The target is a DUF427 domain-containing protein: MTRQCLDKDIKIRPAKGRVHVMFDDAEIGSSLNALELDEPGAPLRIYLPREDVREDVLERSETRTTCPYKGEAHYYTLKTLTADGPDQVWYYPDPCPLVEPIRDHLAFWGDKIEYRYSEV

The starting antibody Fv, with heavy (H:) and light (L:) chains each numbered sequentially: VH: QVQLQQSGPRLVRPSQTLSLTCAISGDSVSRKLSAWSWIRQSPSRGLEWLGRTYFQSSVKNKYAVSVESRITVNPDTSRNQFTLQLNSVTPEDTALYYCAREFYGPDWPTEFDYWGQGTLVTVSS VL: QSALTQPASVSGSPGQSITISCTGTSSDVAQSELLHWYQQHPDKAPKVLLYELSDRPSGVSSRFSGSKSGNTASLTISGLQAEDQADYHCQSLDSNYGAVFGGGTKLTVL

This is the structural model for those sequences.
Amino acid sequence: MTRQCLDKDIKIRPAKGRVHVMFDDAEIGSSLNALELDEPGAPLRIYLPREDVREDVLERSETRTTCPYKGEAHYYTLKTLTADGPDQVWYYPDPCPLVEPIRDHLAFWGDKIEYRYSEV
Amino acid sequence: QVQLQQSGPRLVRPSQTLSLTCAISGDSVSRKLSAWSWIRQSPSRGLEWLGRTYFQSSVKNKYAVSVESRITVNPDTSRNQFTLQLNSVTPEDTALYYCAREFYGPDWPTEFDYWGQGTLVTVSS
Amino acid sequence: QSALTQPASVSGSPGQSITISCTGTSSDVAQSELLHWYQQHPDKAPKVLLYELSDRPSGVSSRFSGSKSGNTASLTISGLQAEDQADYHCQSLDSNYGAVFGGGTKLTVL
């Protein structure tokens, strides 16, 4: 099956320093190798390598969405002892060529999610 | 249950500013998982999205190209509402105006899941 | 030219199945899974009927189904009923994530 991937001026660049992802004031991931995805008309998104995210807080979701520029997104629900974040984590297991660098990376958005940065 | 209640004048003269308000209950105008839009409907143009406001680290706006020089959408967190201002109206701006919530998907806004009751605004010369 | 194209009207008899089309171009996000359908009865606001092509909100009958082939999304209503008489709108996003609506389709149940 051939997925159509449309072109768009998306820029992907390394984030500066160490990126921390917080959910309900608990750190759920931390990376020196985070990527910034800057898509025209969309919010800036931060992608962390999967290995830099706590696996124990990720519950698989059957939710799927398709971006014509990035591909089919798969989701996790955040599950911690104190809070749930339904579908607040996504990734592209087979990204469109335009965004190949986000392969094996996770992105985060929703209530109780915050990004914090520290210099190295 | 989310509800959107519209208010504002129903008659506006040409060249003036159309102003409408949408009050929100059951959600917050500043909620990160929501975006807040104005949509209008006329027999000749059907449904037409005008613009949205939403929160990231600050207030963000996106407007339809057709009205971007004349439109402002503003949230008011203290009153839990958002407004439409459309300047320099003409009779072609006569339409049924709706406010609506977009549920903000993890990647970008999705469908309009809650709508206001609609306000018919007539621009009459 | 980037608008979503729907037939102006369709009709059917009770019990029949009907299909409403929504066709975009390759440059529109309308070809993606980010396409939604709304049902609008007279003097009422539109309401979500299907989202992301085929997903049903709670309370929407399984008689409504959605699919896509190429640049055309389709809404299928099986077992047509009198209360299905309404306007139907498709909606997607353009390349700058502005919302784009089809022209609307009036369904008449004969």
């Amino acid at each position: 099956m051939t997925r159509q991937c449309l072109d768009k001026d998306i820029k992907i660049r390394p984030a500066k320093g160490r990126v921390h992802v917080m959910f309900d004031d608990a750190e759920i991931g931390s990376s020196l190798n985070a990527l910034e995805l800057d898509e025209p008309g969309a919010p800036l998104r931060i992608y962390l390598p999967r290995e830099d995210v706590r696996e124990d807080v990720l519950e698989r979701s059957e939710t799927r969405t398709t971006c014509p520029y990035k591909g089919e997104a798969h989701y996790y629900t955040l599950k911690t002892l104190t809070a749930d974040g339904p579908d607040q984590v996504w990734y592209y297991p087979d990204p469109c060529p335009l965004v190949e660098p986000i392969r094996d990376h996770l992105a985060f958005w929703g209530d109780k999610i915050e990004y914090r940065y520290s210099e190295v | 249950q989310v509800q959107l209640q519209q208010s504002g004048p129903r008659l506006v003269r040409p060249s003036q500013t159309l102003s409408l308000t949408c009050a929100i209950s059951g959600d917050s105008v500043s909620r990160k998982l929501s975006a807040w839009s104005w949509i209008r409907q006329s027999p000749s143009r059907g449904l037409e999205w005008l613009g949205r406001t939403y929160f990231q680290s600050s207030v963000k706006n996106k407007y339809a190209v057709s009205v971007e020089s004349r439109i402002t959408v503003n949230p008011d967190t203290s009153r839990n509402q958002f407004t439409l201002q459309l300047n320099s109206v003409t009779p072609e701006d006569t339409a049924l105006y709706y406010c609506a919530r977009e549920f903000y998907g993890p990647d970008w806004p999705t469908e309009f899941d809650y709508w206001g009751q609609g306000t018919l605004v007539t621009v009459s010369s | 030219q980037s608008a979503l194209t729907q037939p102006a009207s369709v009709s059917g008899s009770p019990g029949q199945s009907i299909t409403i089309s929504c066709t975009g171009t390759s440059s529109d996000v309308a070809q993606s899974e980010l396409l939604h359908w709304y049902q609008q009865h007279p003097d009422k606001a539109p309401k979500v009927l299907l989202y992301e092509l085929s997903d049903r909100p709670s309370g929407v009958s399984s008689r409504f189904s959605g699919s896509k082939s190429g640049n055309t999304a389709s809404l299928t209503i099986s077992g047509l009923q009198a209360e299905d008489q309404a306007d139907y709108h498709c909606q997607s996003l353009d390349s700058n994530y502005g919302a784009v609506f089809g022209g609307g389709t009036k369904l008449t149940v004969l």

All structures and binding effects here come from computational prediction, not laboratory measurement.

## Mutant 1

H:R31 grazes target D111, and L:Q31 grazes target Q4 and L6 (target residues carry no prefix). Is R to S at position H:31, with Q to V at position L:31, bad news for binding?

No, the prediction is very good news, and this mutant becomes the template for further mutations. H:S31 still grazes D111, and L:V31 only Q4. These faint contacts do not explain the large gain.

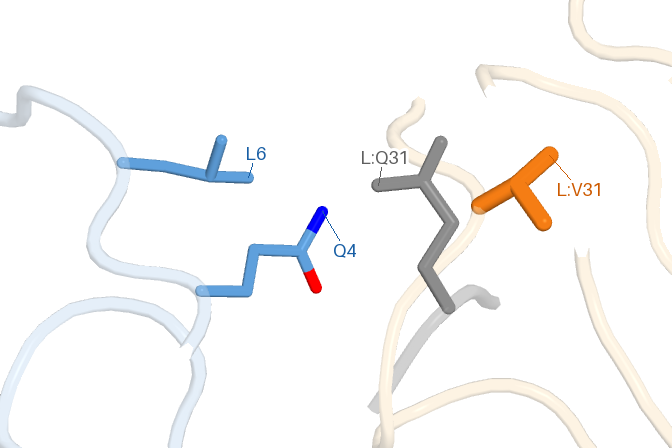
Q to V at position L:31, with the old side chain gray, the new one orange, and target Q4 and L6 blue. In every panel, a dashed line is a polar contact in that particular model; the discussion ignores those that don't recur across predictions.

## Mutant 2

H:K32 lies against W109 and G110 and makes backbone hydrogen bonds to W109 and D111; L:N96 skims P40 and G41. Is K to M at position H:32, with N to Y at position L:96, likely to hurt the interaction?

Yes, it is predicted to hurt. L:Y96 settles against P40 and G41, but H:M32, though still packed, loses both backbone bonds, which may outweigh the added contact.

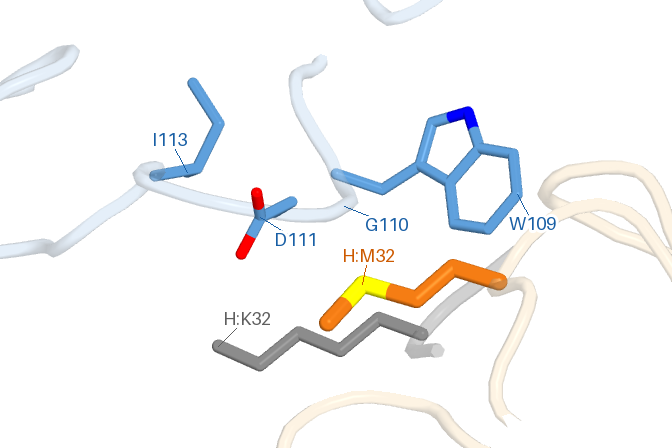
K to M at position H:32, with target W109, G110 and D111.

## Mutant 3

H:S31 grazes D111, while L:Y97 hydrogen-bonds to E39 and rests on E39, G41 and A42. Does S to R at position H:31, with Y to S at position L:97, gain or lose affinity?

It loses predicted affinity. H:R31 still only grazes D111. L:S97 touches G41 and bonds to its backbone but misses E39 and A42, so serine is probably too short for this loop.

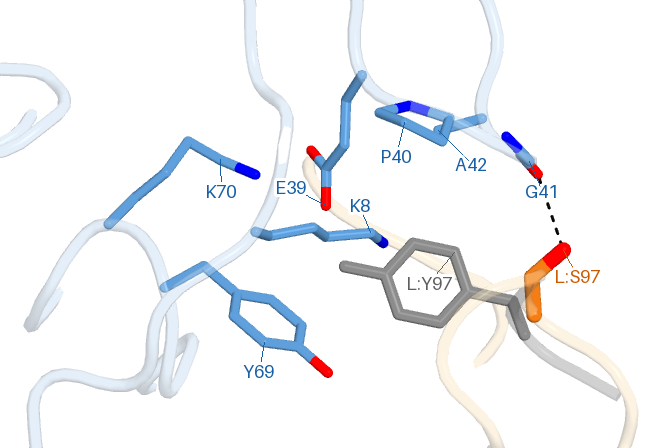
Y to S at position L:97, with target E39, G41 and A42.

## Mutant 4

H:D107 hydrogen-bonds to Y92, and L:N96 skims P40 and G41. Is D to N at position H:107, with N to R at position L:96, bad news?

Yes, modelled binding weakens. L:R96 adds no contact, and H:N107 touches K70 but loses the Y92 bond. A negative charge plausibly suits this spot beside a lysine.

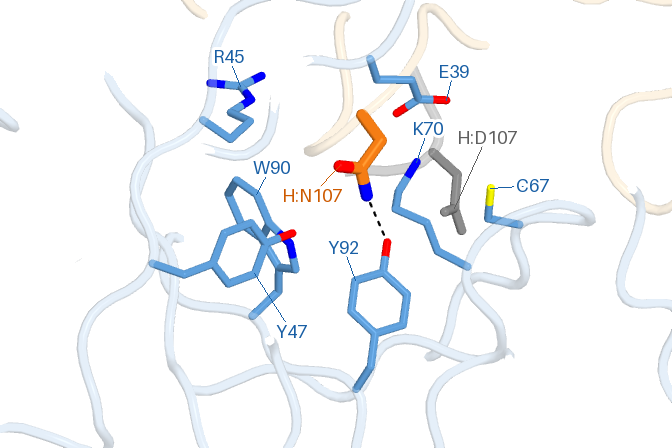
D to N at position H:107, with target R45, K70 and Y92.

## Mutant 5

H:K32 holds W109, G110 and D111, and H:P106 rests on Y75 and W90. Would K to I at position H:32, with P to S at position H:106, hurt the interaction?

Yes, it is expected to. H:I32 keeps the backbone bond to W109 but not to D111. H:S106 trades the aromatic contacts for a backbone bond to R45. Either mutation could be responsible.

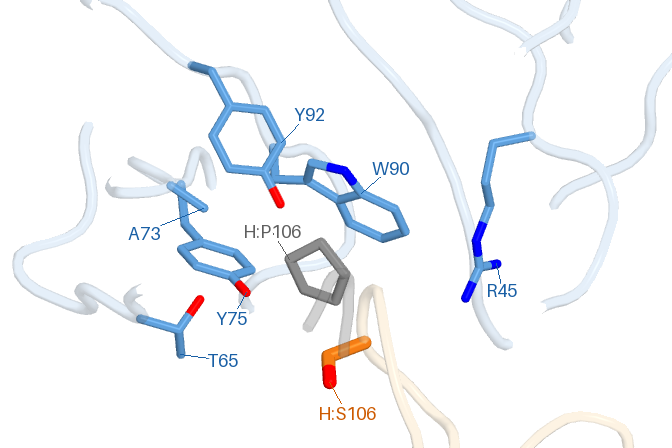
P to S at position H:106, with target R45, Y75 and W90.

## Mutant 6

H:F55 brushes W109, and L:Y97 engages E39, G41 and A42. Does affinity rise or fall with F to P at position H:55 and Y to R at position L:97?

Predicted affinity falls sharply, and the modelled complex is too uncertain to read contacts from. Proline may distort its loop, or arginine may fit the tyrosine's site poorly.

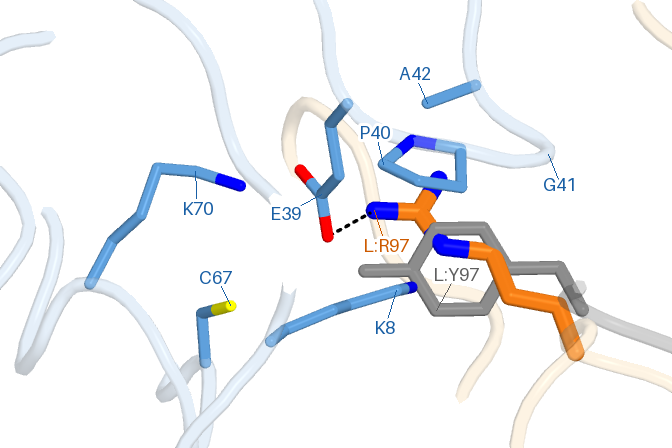
Y to R at position L:97, with target E39, G41 and A42.

## Mutant 7

H:W108 has no consistent target contact, and L:V31 grazes Q4. Is W to Y at position H:108, with V to W at position L:31, bad news for binding?

Yes, the computed news is bad. H:Y108 meets C67, but L:W31 finds no stable partner and H:L33 leaves G110. These small shifts offer no clear explanation.

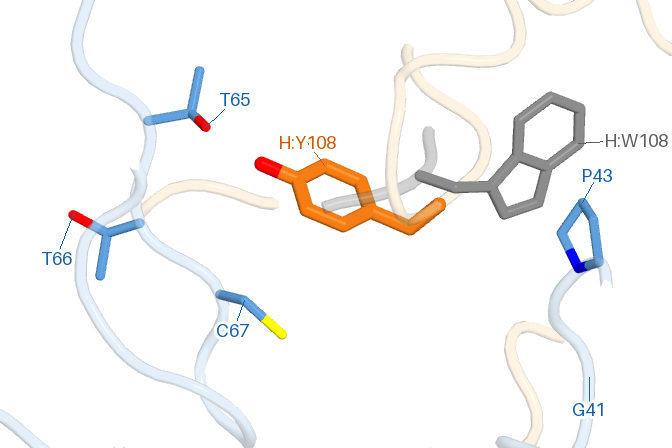
W to Y at position H:108, with target T65, T66 and C67.

## Mutant 8

H:Q56 lies against P43 and W109, and H:P106 against Y75 and W90. Is Q to D at position H:56, with P to G at position H:106, likely to hurt?

No, it is predicted to help greatly, and this becomes the template. H:D56 keeps both partners, while H:G106 exchanges its packing for a backbone bond to R45. Elsewhere, H:S31 bonds to D111, the H:Y104 backbone bonds to W109, and H:Y54 meets P43. Serine also made the R45 bond, so that alone seems insufficient. Glycine's flexibility may let the loops settle, though the aspartate could contribute too.

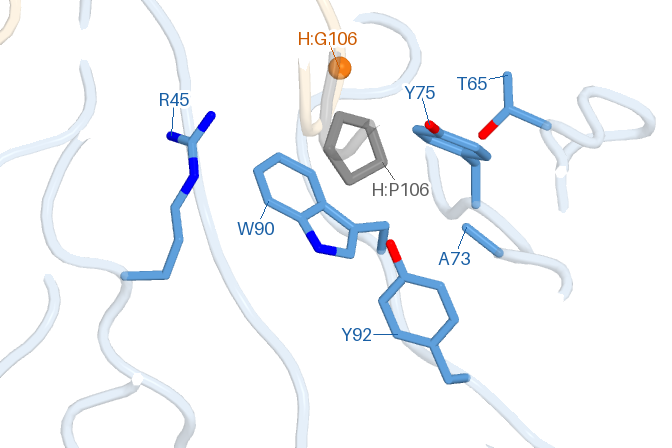
P to G at position H:106, with target R45, Y75 and W90.

## Mutant 9

L:E33 touches T66, and L:Y97 bonds to E39 while covering G41 and A42. Does E to D at position L:33, with Y to L at position L:97, gain or lose affinity?

It loses modelled affinity. L:D33 adds a hydrogen bond to T66, but L:L97 keeps only G41 and A42. Losing the tyrosine's hold on E39 is a likely cost.

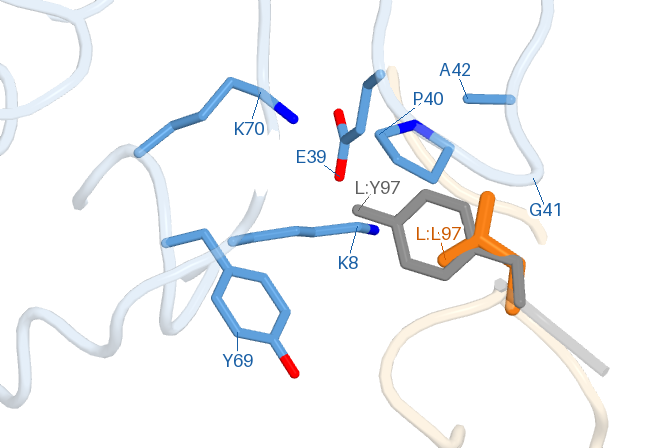
Y to L at position L:97, with target E39, G41 and A42.

## Mutant 10

H:K32 holds W109 through D111 and bonds to the I113 backbone; H:F55 brushes W109. Is K to F at position H:32, with F to L at position H:55, bad news?

Yes, very bad news for predicted binding. H:F32 lies on G110 and D111 without any of lysine's hydrogen bonds, H:L55 makes no lasting contact, and H:S31 and H:Y104 lose their bonds. Dismantling this polar network probably explains much of the drop.

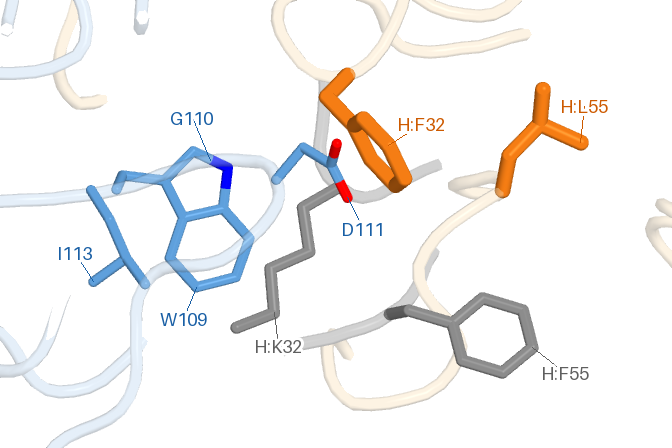
K to F at position H:32 and F to L at position H:55, with target W109, G110, D111 and I113.

## Mutant 11

L:E33 touches T66, and L:N96 skims P40 and G41. Would E to S at position L:33, with N to Q at position L:96, hurt the interaction?

No, the computed interaction stays about the same, and the template stands. L:S33 still touches T66 and bonds to its backbone, while L:Q96 remains peripheral. The glutamate's charge seems dispensable.

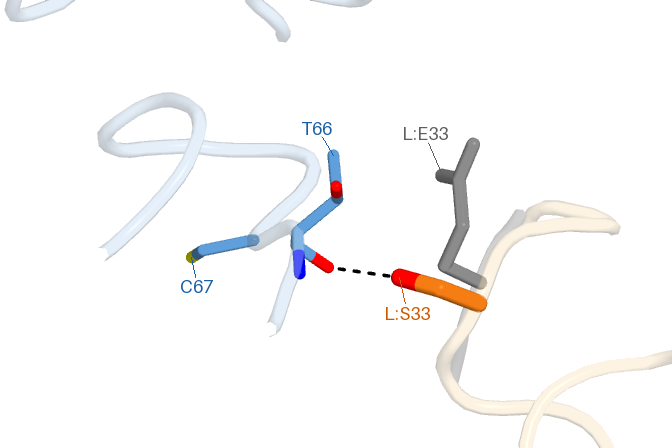
E to S at position L:33, with target T66 and C67.

## Mutant 12

H:D107, despite sitting near acidic E39, now forms salt bridges with R45 and K70, bonds to Y92 and touches W90. H:W108 covers T65, T66 and C67. Does affinity rise or fall with D to M at position H:107 and W to M at position H:108?

It is predicted to fall. H:M107 nestles against A73, W90 and Y92, and H:M108 keeps only C67. Hydrophobic packing probably cannot replace the salt bridges.

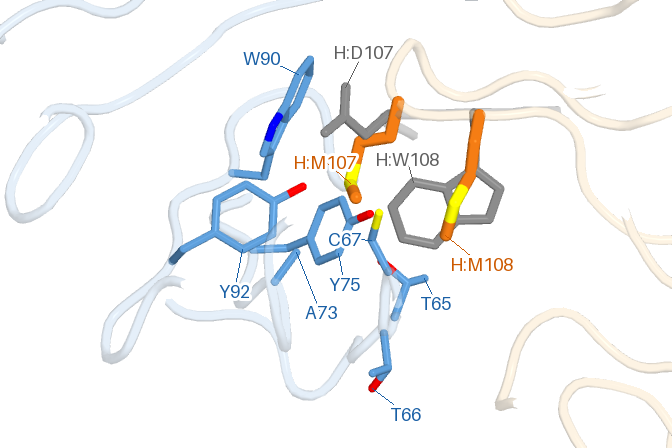
D to M at position H:107 and W to M at position H:108, with target C67, A73, W90 and Y92.

## Mutant 13

H:W108 covers T65 through C67, and the L:S95 backbone bonds to K8. Is W to F at position H:108, with S to F at position L:95, bad news?

No, the prediction is neither good nor bad, so the template stays. H:F108 covers the same residues, and L:F95 keeps the K8 bond and reaches Y69. H:Y104 loses its bond to W109, so small gains and losses may cancel.

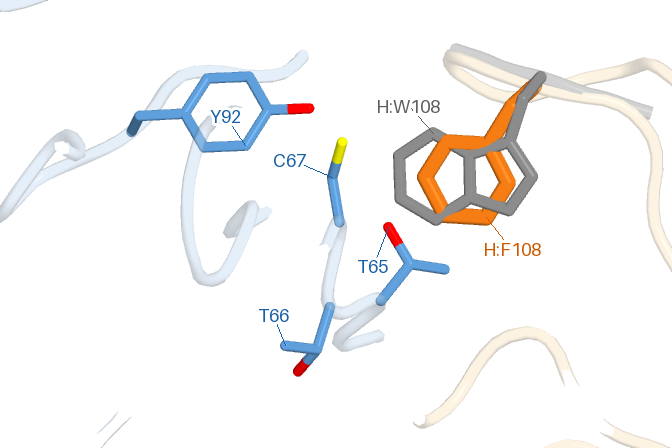
W to F at position H:108, with target T65, T66 and C67.

## Mutant 14

H:W108 covers T65 through C67, while L:D55 has no regular partner. Is W to P at position H:108, with D to K at position L:55, likely to hurt?

No, it is expected to help, and this becomes the template. H:P108 touches only C67, and L:K55 bonds to the R64 backbone. H:D107 swaps its backbone bond to R45 for bonds to T65 and Y75, while H:Y54 and H:Y104 lose contacts. The gain may reflect a reshaped loop, lysine's reach, or both.

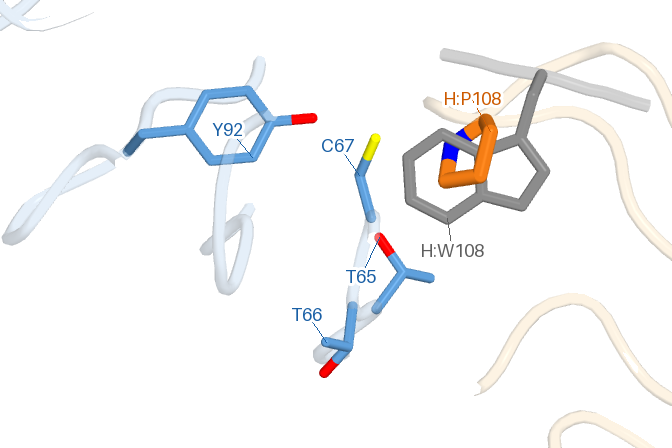
W to P at position H:108, with target T65, T66 and C67.

## Mutant 15

H:D56 rests on W109, and L:Y97 engages E39, G41 and A42. Does D to V at position H:56, with Y to L at position L:97, gain or lose affinity?

It loses predicted affinity. H:V56 adds contact with P43, but L:L97 again gives up E39. That repeated loss points toward the leucine, although it is never tested alone.

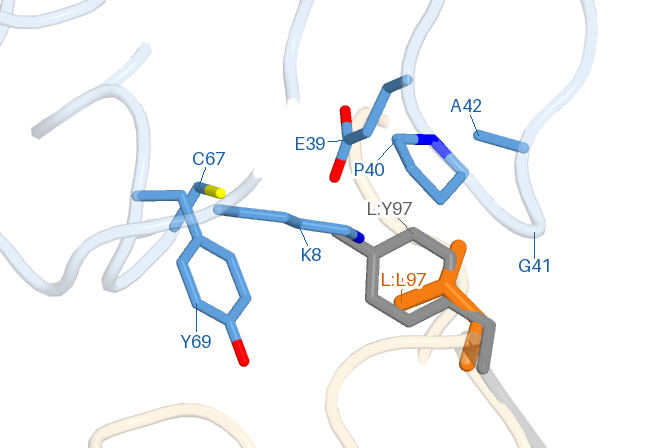
Y to L at position L:97, with target E39, G41 and A42.

## What the target wants

The best design is mutant 14, predicted to bind far better than the start: VH: QVQLQQSGPRLVRPSQTLSLTCAISGDSVSSKLSAWSWIRQSPSRGLEWLGRTYFDSSVKNKYAVSVESRITVNPDTSRNQFTLQLNSVTPEDTALYYCAREFYGGDPPTEFDYWGQGTLVTVSS VL: QSALTQPASVSGSPGQSITISCTGTSSDVAVSELLHWYQQHPDKAPKVLLYELSKRPSGVSSRFSGSKSGNTASLTISGLQAEDQADYHCQSLDSNYGAVFGGGTKLTVL

It carries H:S31, H:D56, H:G106, H:P108, L:V31 and L:K55. These arrive in pairs, so none earns sole credit.

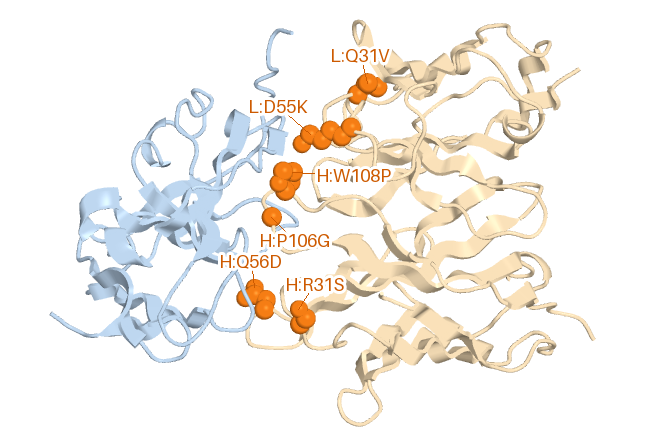
The final complex, with the target pale blue, the binder pale orange, and side chains that differ from the start as orange spheres.

The predictions favor three anchors: lysine at H:32 for hydrogen bonds along the W109 to I113 stretch, aspartate at H:107 for R45, K70 and Y92, and tyrosine at L:97 for E39 and its loop. Around them, they favor serine at H:31 bonding to D111, aspartate at H:56 against W109, glycine and proline flanking H:D107, and lysine at L:55 reaching R64. L:33, L:95 and L:96 appear more tolerant, and H:108 need not be large.

They argue against hydrophobic replacements at H:32, removing the charge at H:107, and giving up the tyrosine at L:97. Replacing H:F55 also looks risky, since both steep losses include it, though each time alongside a mutated anchor.